# Varying a helical minibinder against a DUF1795 protein

The target is a DUF1795 domain-containing protein from Actinomycetes, and the sequence used may cover just one domain of it.

Target sequence: MTLSSGWRFLTPEEYLQLGPLADDPSVRLVAVASTKDEGNVPTFVVTGGALSTDASDDDVYADTIRQVKDALPGFHLIDDFTWPVTPQGARWRTGVYILDNVSLTLTQLTWMTRTAPVGQLSSQRFLWTATCTCPSILFPTVIDDFITMTQTLEVAP

Starting binder sequence: LSKYNEEQVENGDDVSDEEFREFRREVMEEIFRQVTGDEEEIKRYAEIIANAFYEVGKLRDLGR

The predicted pose of the binder on its target:
Amino acid sequence: MTLSSGWRFLTPEEYLQLGPLADDPSVRLVAVASTKDEGNVPTFVVTGGALSTDASDDDVYADTIRQVKDALPGFHLIDDFTWPVTPQGARWRTGVYILDNVSLTLTQLTWMTRTAPVGQLSSQRFLWTATCTCPSILFPTVIDDFITMTQTLEVAP
Amino acid sequence: LSKYNEEQVENGDDVSDEEFREFRREVMEEIFRQVTGDEEEIKRYAEIIANAFYEVGKLRDLGR
């Protein structure tokens, strides 16, 4: 994938300093934007993994935003729609919450890919999520970068 | 779309674009009021951010 101007991947050393996130095997990519603000810099995170549930696609997608609401007290969902950037459509969610007296905006784009494992009558679903978090006052600018970066994103199991 | 009627308005498909813009602006005003006491900043930032949400929402039509 190609990062937008002003974005960079974390170094291995920086990644290890993420604490609990460094232990999450679903995390595939972490990038940050350069800002002069020492706190709450914009972040771009891609997670991915095989689904271990038999739940329907719709139920899986509903759970992805429910997990965000559960993890972020005071999260207000602003938008939830399908962006037809993929044939099945990627699910776009945007919401806002407050952390340490700063309004943050989180954007989640989630989609699925499938593989045809041995026994061709069943396929493995893989769930992908690209998440962008930034101070809400930066959202109008940062979101253009997110849109561009997700359109260059290529994922594989 | 239906997420917008949780506390305010019924199904979003039956709500005008102007009502959706107003709803988003009101949410952002409430959020910013929790982080600043400056009413001028609250209104200005809420308008700017809500307009950005509205413009991004057009993606539902552009990928087709």

The site spans several target strands, which present the nonpolar side chains of I78, F81, W83, W92, V96 and I98, and a helical stretch carrying I137, F139, P140, I143 and I147. Its charged residues include K69, D79, D80 and D144. The 64-residue binder met this surface mainly through its second and third helices. Every residue numbered above 64 in what follows belongs to the target, and the rest belong to the binder.

All structures and outcomes here are computed predictions, and no binding was measured. Each mutant was built from and compared with the reference, meaning the best design up to that point.

## F23Y + I31V + E55R

In the starting binder, I31 on helix 2 lay against target H76, V96 and I98, while F23 and E55 had no consistent partner. Once these edits were made, the predicted interaction was strengthened, and the mutant became the reference.

Y23 hydrogen-bonded to the L77 backbone and rested on I78, and V31 met I98 and S103. On helix 3, R55 formed a salt bridge with D144 and a hydrogen bond to the P140 backbone. Replacing a negative charge with a positive one near an aspartate plausibly helped, though the gain belongs to the edits jointly.

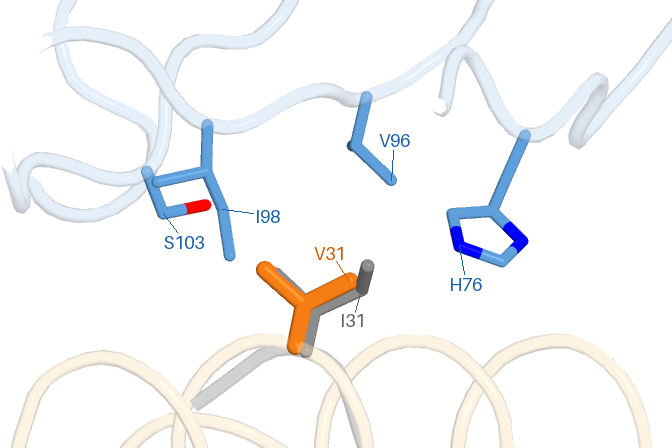
Binder I31V beside target H76, V96, I98 and S103, with the old side chain gray, the new one orange and target residues blue. The close-ups each come from a single predicted structure, whose polar contacts are dashed; only those that persist from model to model count as bonds in the text.

## E6L + Y23I + L59Y

E6 on helix 1 paired with target K69 and, like Y23, hydrogen-bonded to the L77 backbone. L59 on helix 3 sat among F81, W83, W92 and I147. Modelled binding deteriorated sharply versus the reference.

L6 only grazed the target, I23 made no lasting contact, and Y59 kept W83 and I147 but lost F81 and W92. The salt bridge from binder E10 to K69 also disappeared. Losses at several sites probably added up.

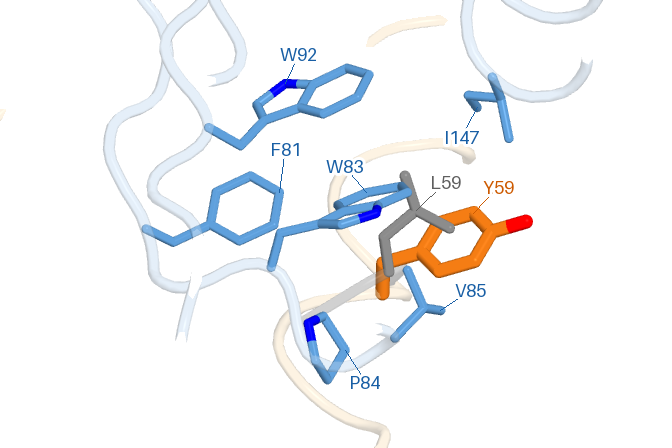
Binder L59Y with target F81, W83, P84, V85, W92 and I147.

## E10R + M28Y + A52I

E10 formed a salt bridge with target K69 and lay close to D80, M28 touched V96, and A52 fitted against F139 and P140. Against the reference, these edits were predicted to leave a far poorer binder.

The mutant could not be placed reliably, so its contacts are unknown. Charge reversal beside a lysine and crowding by the larger side chains at 28 and 52 are both possible causes.

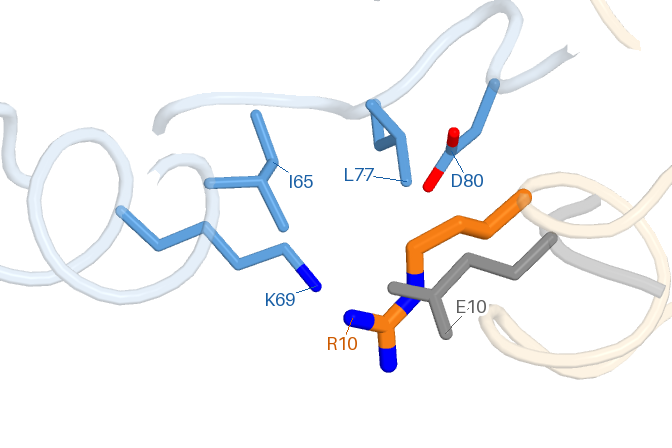
Binder E10R, overlaid on the reference pose, with target I65, K69, L77 and D80.

## R55K

R55 engaged both target D144 and the backbone of P140. Once lysine took its place, the computed interaction was severely undermined.

K55 kept the salt bridge but lost the backbone hydrogen bond. Arginine's broad guanidinium group can donate hydrogen bonds to separate partners more readily than lysine's single amine can. This isolated edit suggests that positive charge alone was insufficient here.

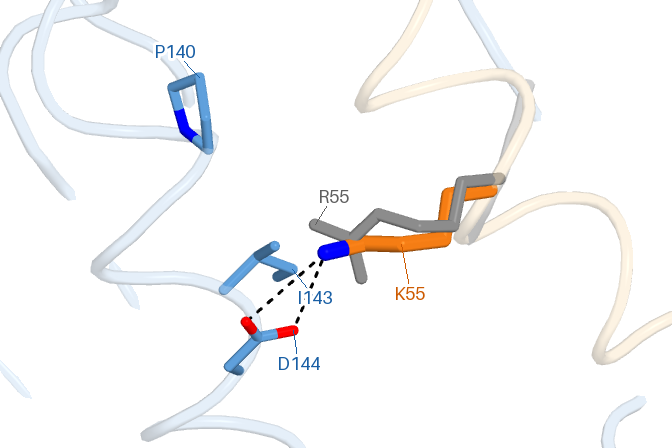
Binder R55K with target P140, I143 and D144.

## R24K

R24 on helix 2 lay across target I78 and formed a salt bridge with D79. With lysine there, predicted binding held steady, and the reference was retained.

K24 reproduced both contacts. Unlike R55, this arginine had no backbone hydrogen bond to lose, which may be why the same exchange was tolerated.

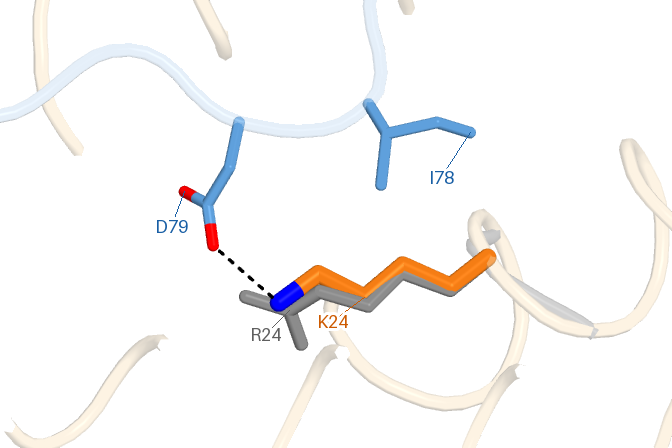
Binder R24K with target I78 and D79.

## F53S + G63Y + R64F

F53 on helix 3 reached target I78, T94, T105 and F139. In the binder's tail, G63 brushed P84 and R64 had no regular partner. The edits were predicted to leave a much weaker binder than the reference.

No dependable binding arrangement emerged. Serine cannot fill the space of a ring that links the target's strands to its helical stretch, so F53S is a likely cause, although it was not separated from the tail edits.

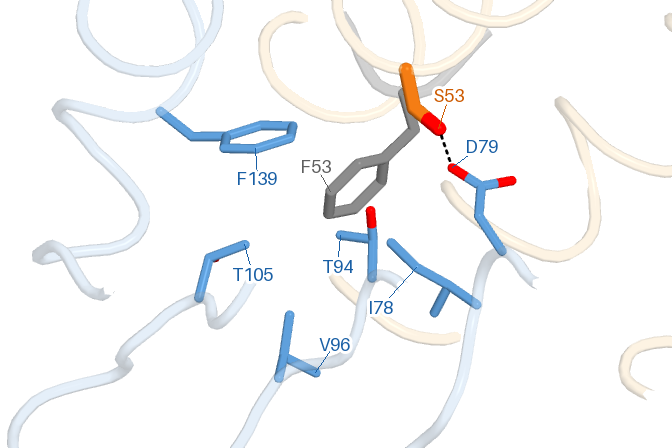
Binder F53S with target I78, D79, T94, V96, T105 and F139.

## T36M

T36, in the loop after helix 2, made no sustained contact with the target. Once it became methionine, the modelled interaction was strengthened, and this mutant took over as the reference.

M36 itself only skimmed I137, but new packing appeared between binder F32 and S136, I49 and I137, and V56 and F139. Meanwhile, E6 lost its salt bridge to K69 and its packing against L77. The longer nonpolar side chain may have acted indirectly, settling the binder against the target's helical stretch.

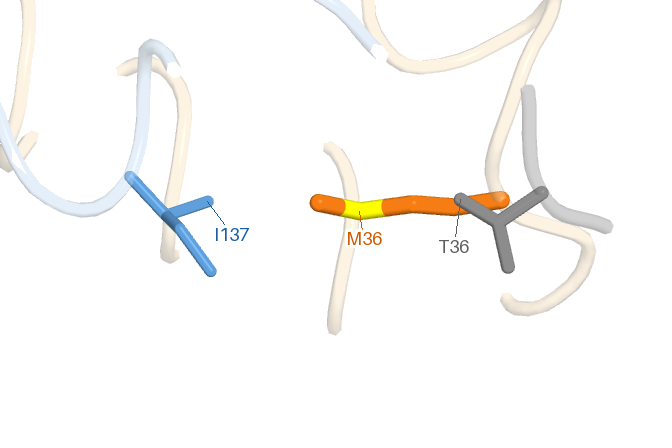
Binder T36M with target I137.

## R24I + M28I + V35H

Along helix 2, R24 contacted target I78 and D79, M28 met V96, and V35 nestled against I98, N101 and V102. Computed binding deteriorated versus the reference.

I24 kept I78 without the salt bridge, and I28 still met V96. H35 gave up V102 but hydrogen-bonded to the backbones of N101 and S103. Binder I49 lost I137, and V56 lost F139. The new hydrogen bonds may not have repaid the lost packing and the cost of taking a polar ring out of water.

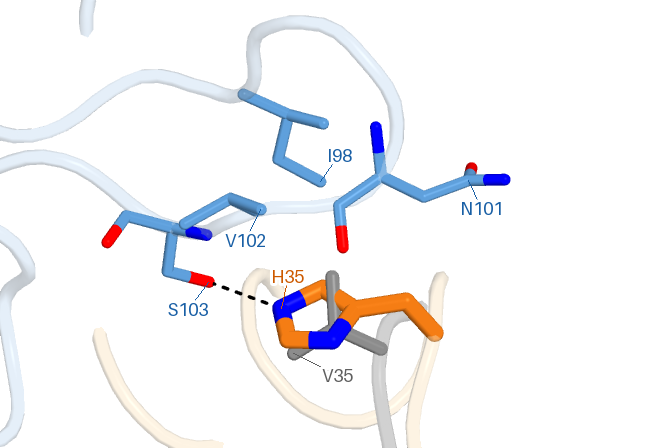
Binder V35H with target I98, N101, V102 and S103.

## G57W + L59Y + G63R

G57 lightly touched target F81, G63 grazed W83 and P84, and L59 occupied the cluster of F81, W83, W92 and I147. These edits were predicted to leave the binder about as good as the reference, and they were not carried forward.

W57 lay against F81 and R63 against V85. Y59 contacted W83 and V85 and hydrogen-bonded to Q151, while binder R60 lost its salt bridge to D79. Gains and losses may have cancelled.

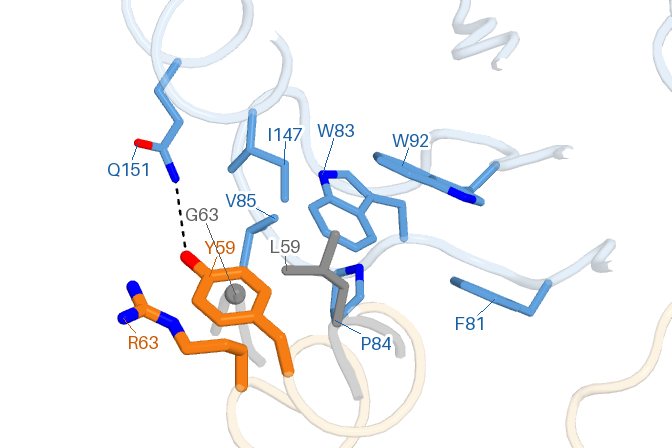
Binder L59Y + G63R with target F81, W83, P84, V85, W92, I147 and Q151.

## E6L + Y45M + L59Y

In this reference, E6 only skirted target F75, H76 and L77, Y45 just reached I137, and L59 lay in its largely aromatic cluster. Once the edits were made, the predicted interaction was undermined.

L6 now packed against L77 and M45 against I137, but Y59 again lacked F81 and W92. A poorer fit of tyrosine's rigid, polar-tipped ring may have outweighed those additions.

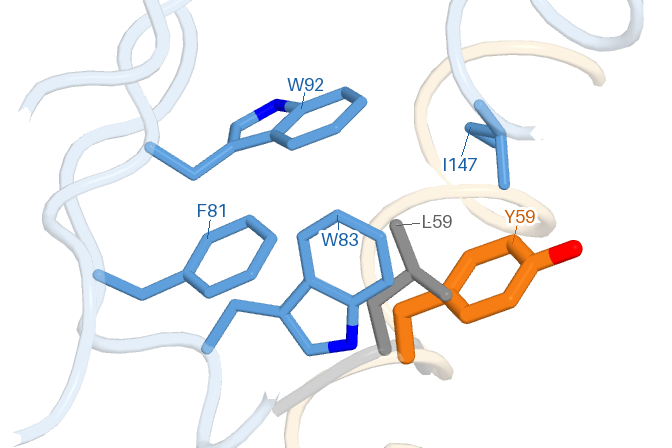
Binder L59Y with target F81, W83, W92 and I147.

## V9F + R60W + G63M

V9 on helix 1 rested on target L77 and D79, R60 paired with D79 and leaned on F81, and G63 brushed W83 and P84. Modelled binding fell below that of the reference.

W60 reached F81, W83 and W92, and M63 met W83, but binder L59 lost F81 and W83. F9 made only glancing contact, and the salt bridge from position 60 was gone. The added bulk seems to have competed for surface that the binder already covered.

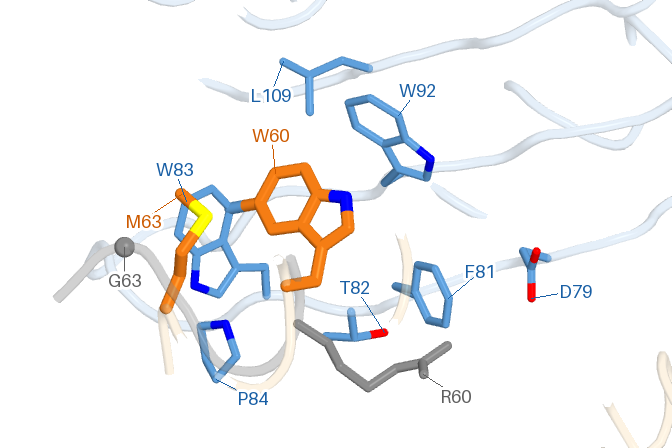
Binder R60W + G63M with target D79, F81, T82, W83, P84, W92 and L109.

## E6R + A52G + R55H

E6 lay loosely by target F75, H76 and L77, A52 sat against F139 and P140, and R55 linked P140 and D144. Against the reference, the edits were predicted to leave a far poorer binder.

The complex was too uncertain for contacts to be assigned. Histidine is shorter than arginine and mostly uncharged, and glycine removes a packing methyl group while tending to loosen a helix. Either could have contributed, as could the charge reversal at position 6.

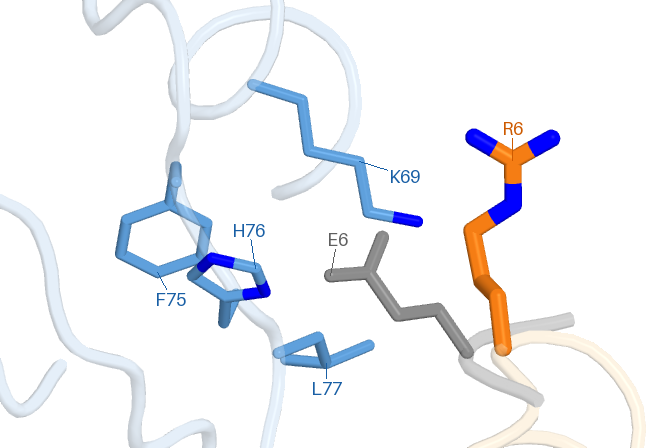
Binder E6R with target K69, F75, H76 and L77.

## G57R

G57 on helix 3 had only faint contact with target F81. Once arginine was introduced, the computed interaction was preserved at about the level of the reference, which stayed in place.

R57 packed against F81, and the backbones of binder N11 and G12 hydrogen-bonded to D80. However, L59 lost F81, W83 and W92, so the edit apparently traded one set of contacts for another.

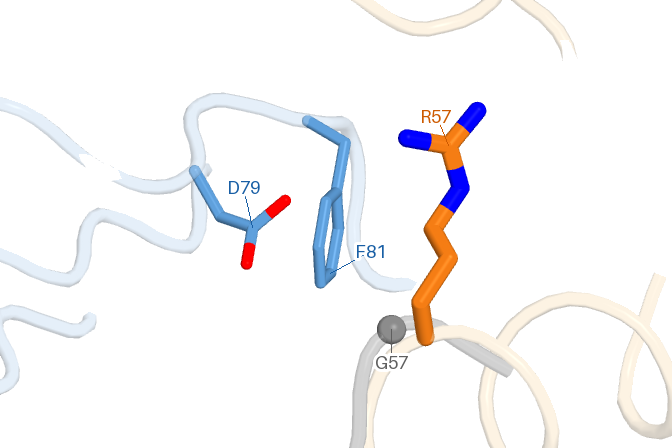
Binder G57R with target D79 and F81.

## V9I + F32L + I48Q

V9 touched target L77 and D79, F32 covered S103, S136 and I137, and I48 just reached P140. Predicted binding held steady versus the reference, and the edits were set aside.

I9 added I78 and D80, whereas L32 retained only a slight touch on S103, and Q48 stayed marginal. Wider packing by helix 1 may have offset the reduced contact around I137.

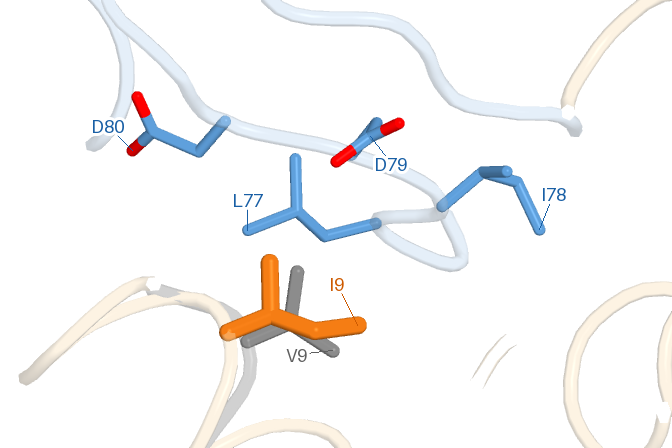
Binder V9I with target L77, I78, D79 and D80.

## L59F

L59 contacted target F81, W83, W92 and I147. Against the reference, phenylalanine at this position was predicted to leave a poorer binder.

F59 kept all those partners except W92. Binder R60 lost its salt bridge to D79, and F53 exchanged T94 for V96. Since phenylalanine is also nonpolar, shape is the likelier explanation: branched leucine seems to suit this cluster better than a flat ring.

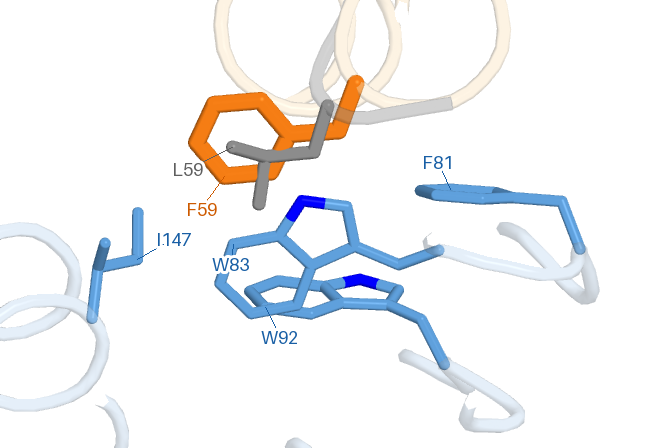
Binder L59F with target F81, W83, W92 and I147.

## E6D + F32L + D61G

E6 was at the fringe of the interface, F32 lay against target S103, S136 and I137, and D61 on helix 3 had no stable partner. With these edits made, the modelled interaction was essentially preserved, and the reference was kept.

D6 remained peripheral, and L32 again merely grazed S103. G61 formed a backbone hydrogen bond with T82, while binder G12 and D13 gained hydrogen bonds to D80 and T82, respectively. These may have compensated for any cost of losing the ring.

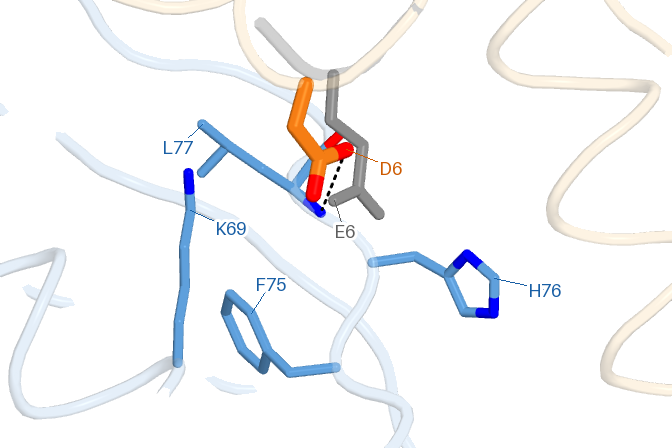
Binder E6D with target K69, F75, H76 and L77.

## Y23F + R24N + V27A

On helix 2, Y23 hydrogen-bonded to the backbone of target L77, R24 engaged I78 and D79, and V27 rested on H76 and I78. Predicted binding improved over the reference, and the edits were carried forward.

F23 had no persistent contact, N24 kept I78 without the salt bridge, and A27 only brushed H76. Elsewhere, binder N5 gained packing against H76 and F20 against D79. Smaller side chains may have let the helices settle differently, but the contacts do not clearly explain the gain.

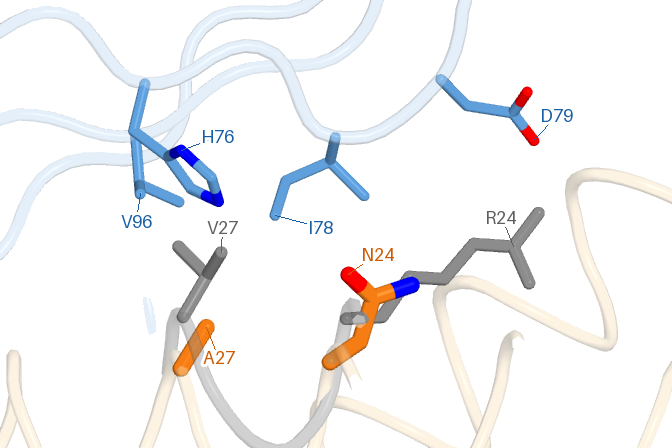
Binder R24N + V27A with target H76, I78, D79 and V96.

## R24N + V27A + I31V + T36M + E55R

That last mutant was the best design overall and was predicted to bind far better than the start, with a confidently modelled interface. It carried these five net edits, position 23 having returned to phenylalanine.

Final binder sequence: LSKYNEEQVENGDDVSDEEFREFNREAMEEVFRQVMGDEEEIKRYAEIIANAFYRVGKLRDLGR

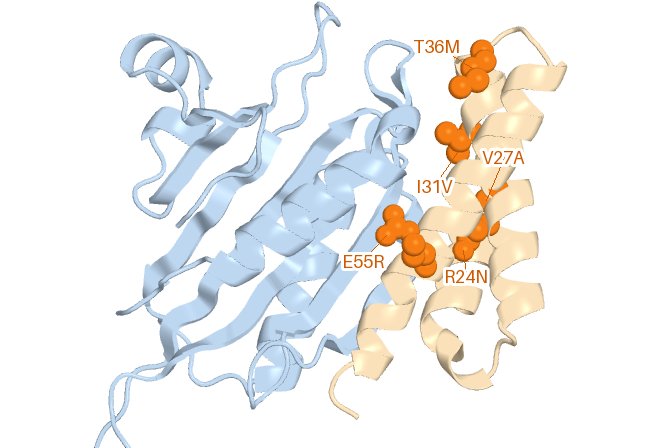
The whole final complex, with the target pale blue, the binder pale orange and side chains that differ from the start as orange spheres.

## What this target wants from a binder

The predictions favor a mostly nonpolar face on helix 3, supported by arginine at 55 to reach both target D144 and the P140 backbone. Single edits favored that arginine over lysine, leucine over phenylalanine at 59, and methionine over threonine at loop position 36. A small alanine at 52 and an aromatic ring at 53 also appear to carry the interface, though the evidence comes from combined edits.

On helix 2, the favored design covers target V96 and I98 with nonpolar M28, V31 and V35. It has modest side chains at 24 and 27, and needs neither a hydrogen bond from 23 nor a salt bridge from 24.

The predictions argue against shortening R55, removing the ring at 53, or placing a ring at 59 without compensating contacts. They also give little reason to add bulk near target F81 and W83, where new contacts tended to come at the expense of existing ones.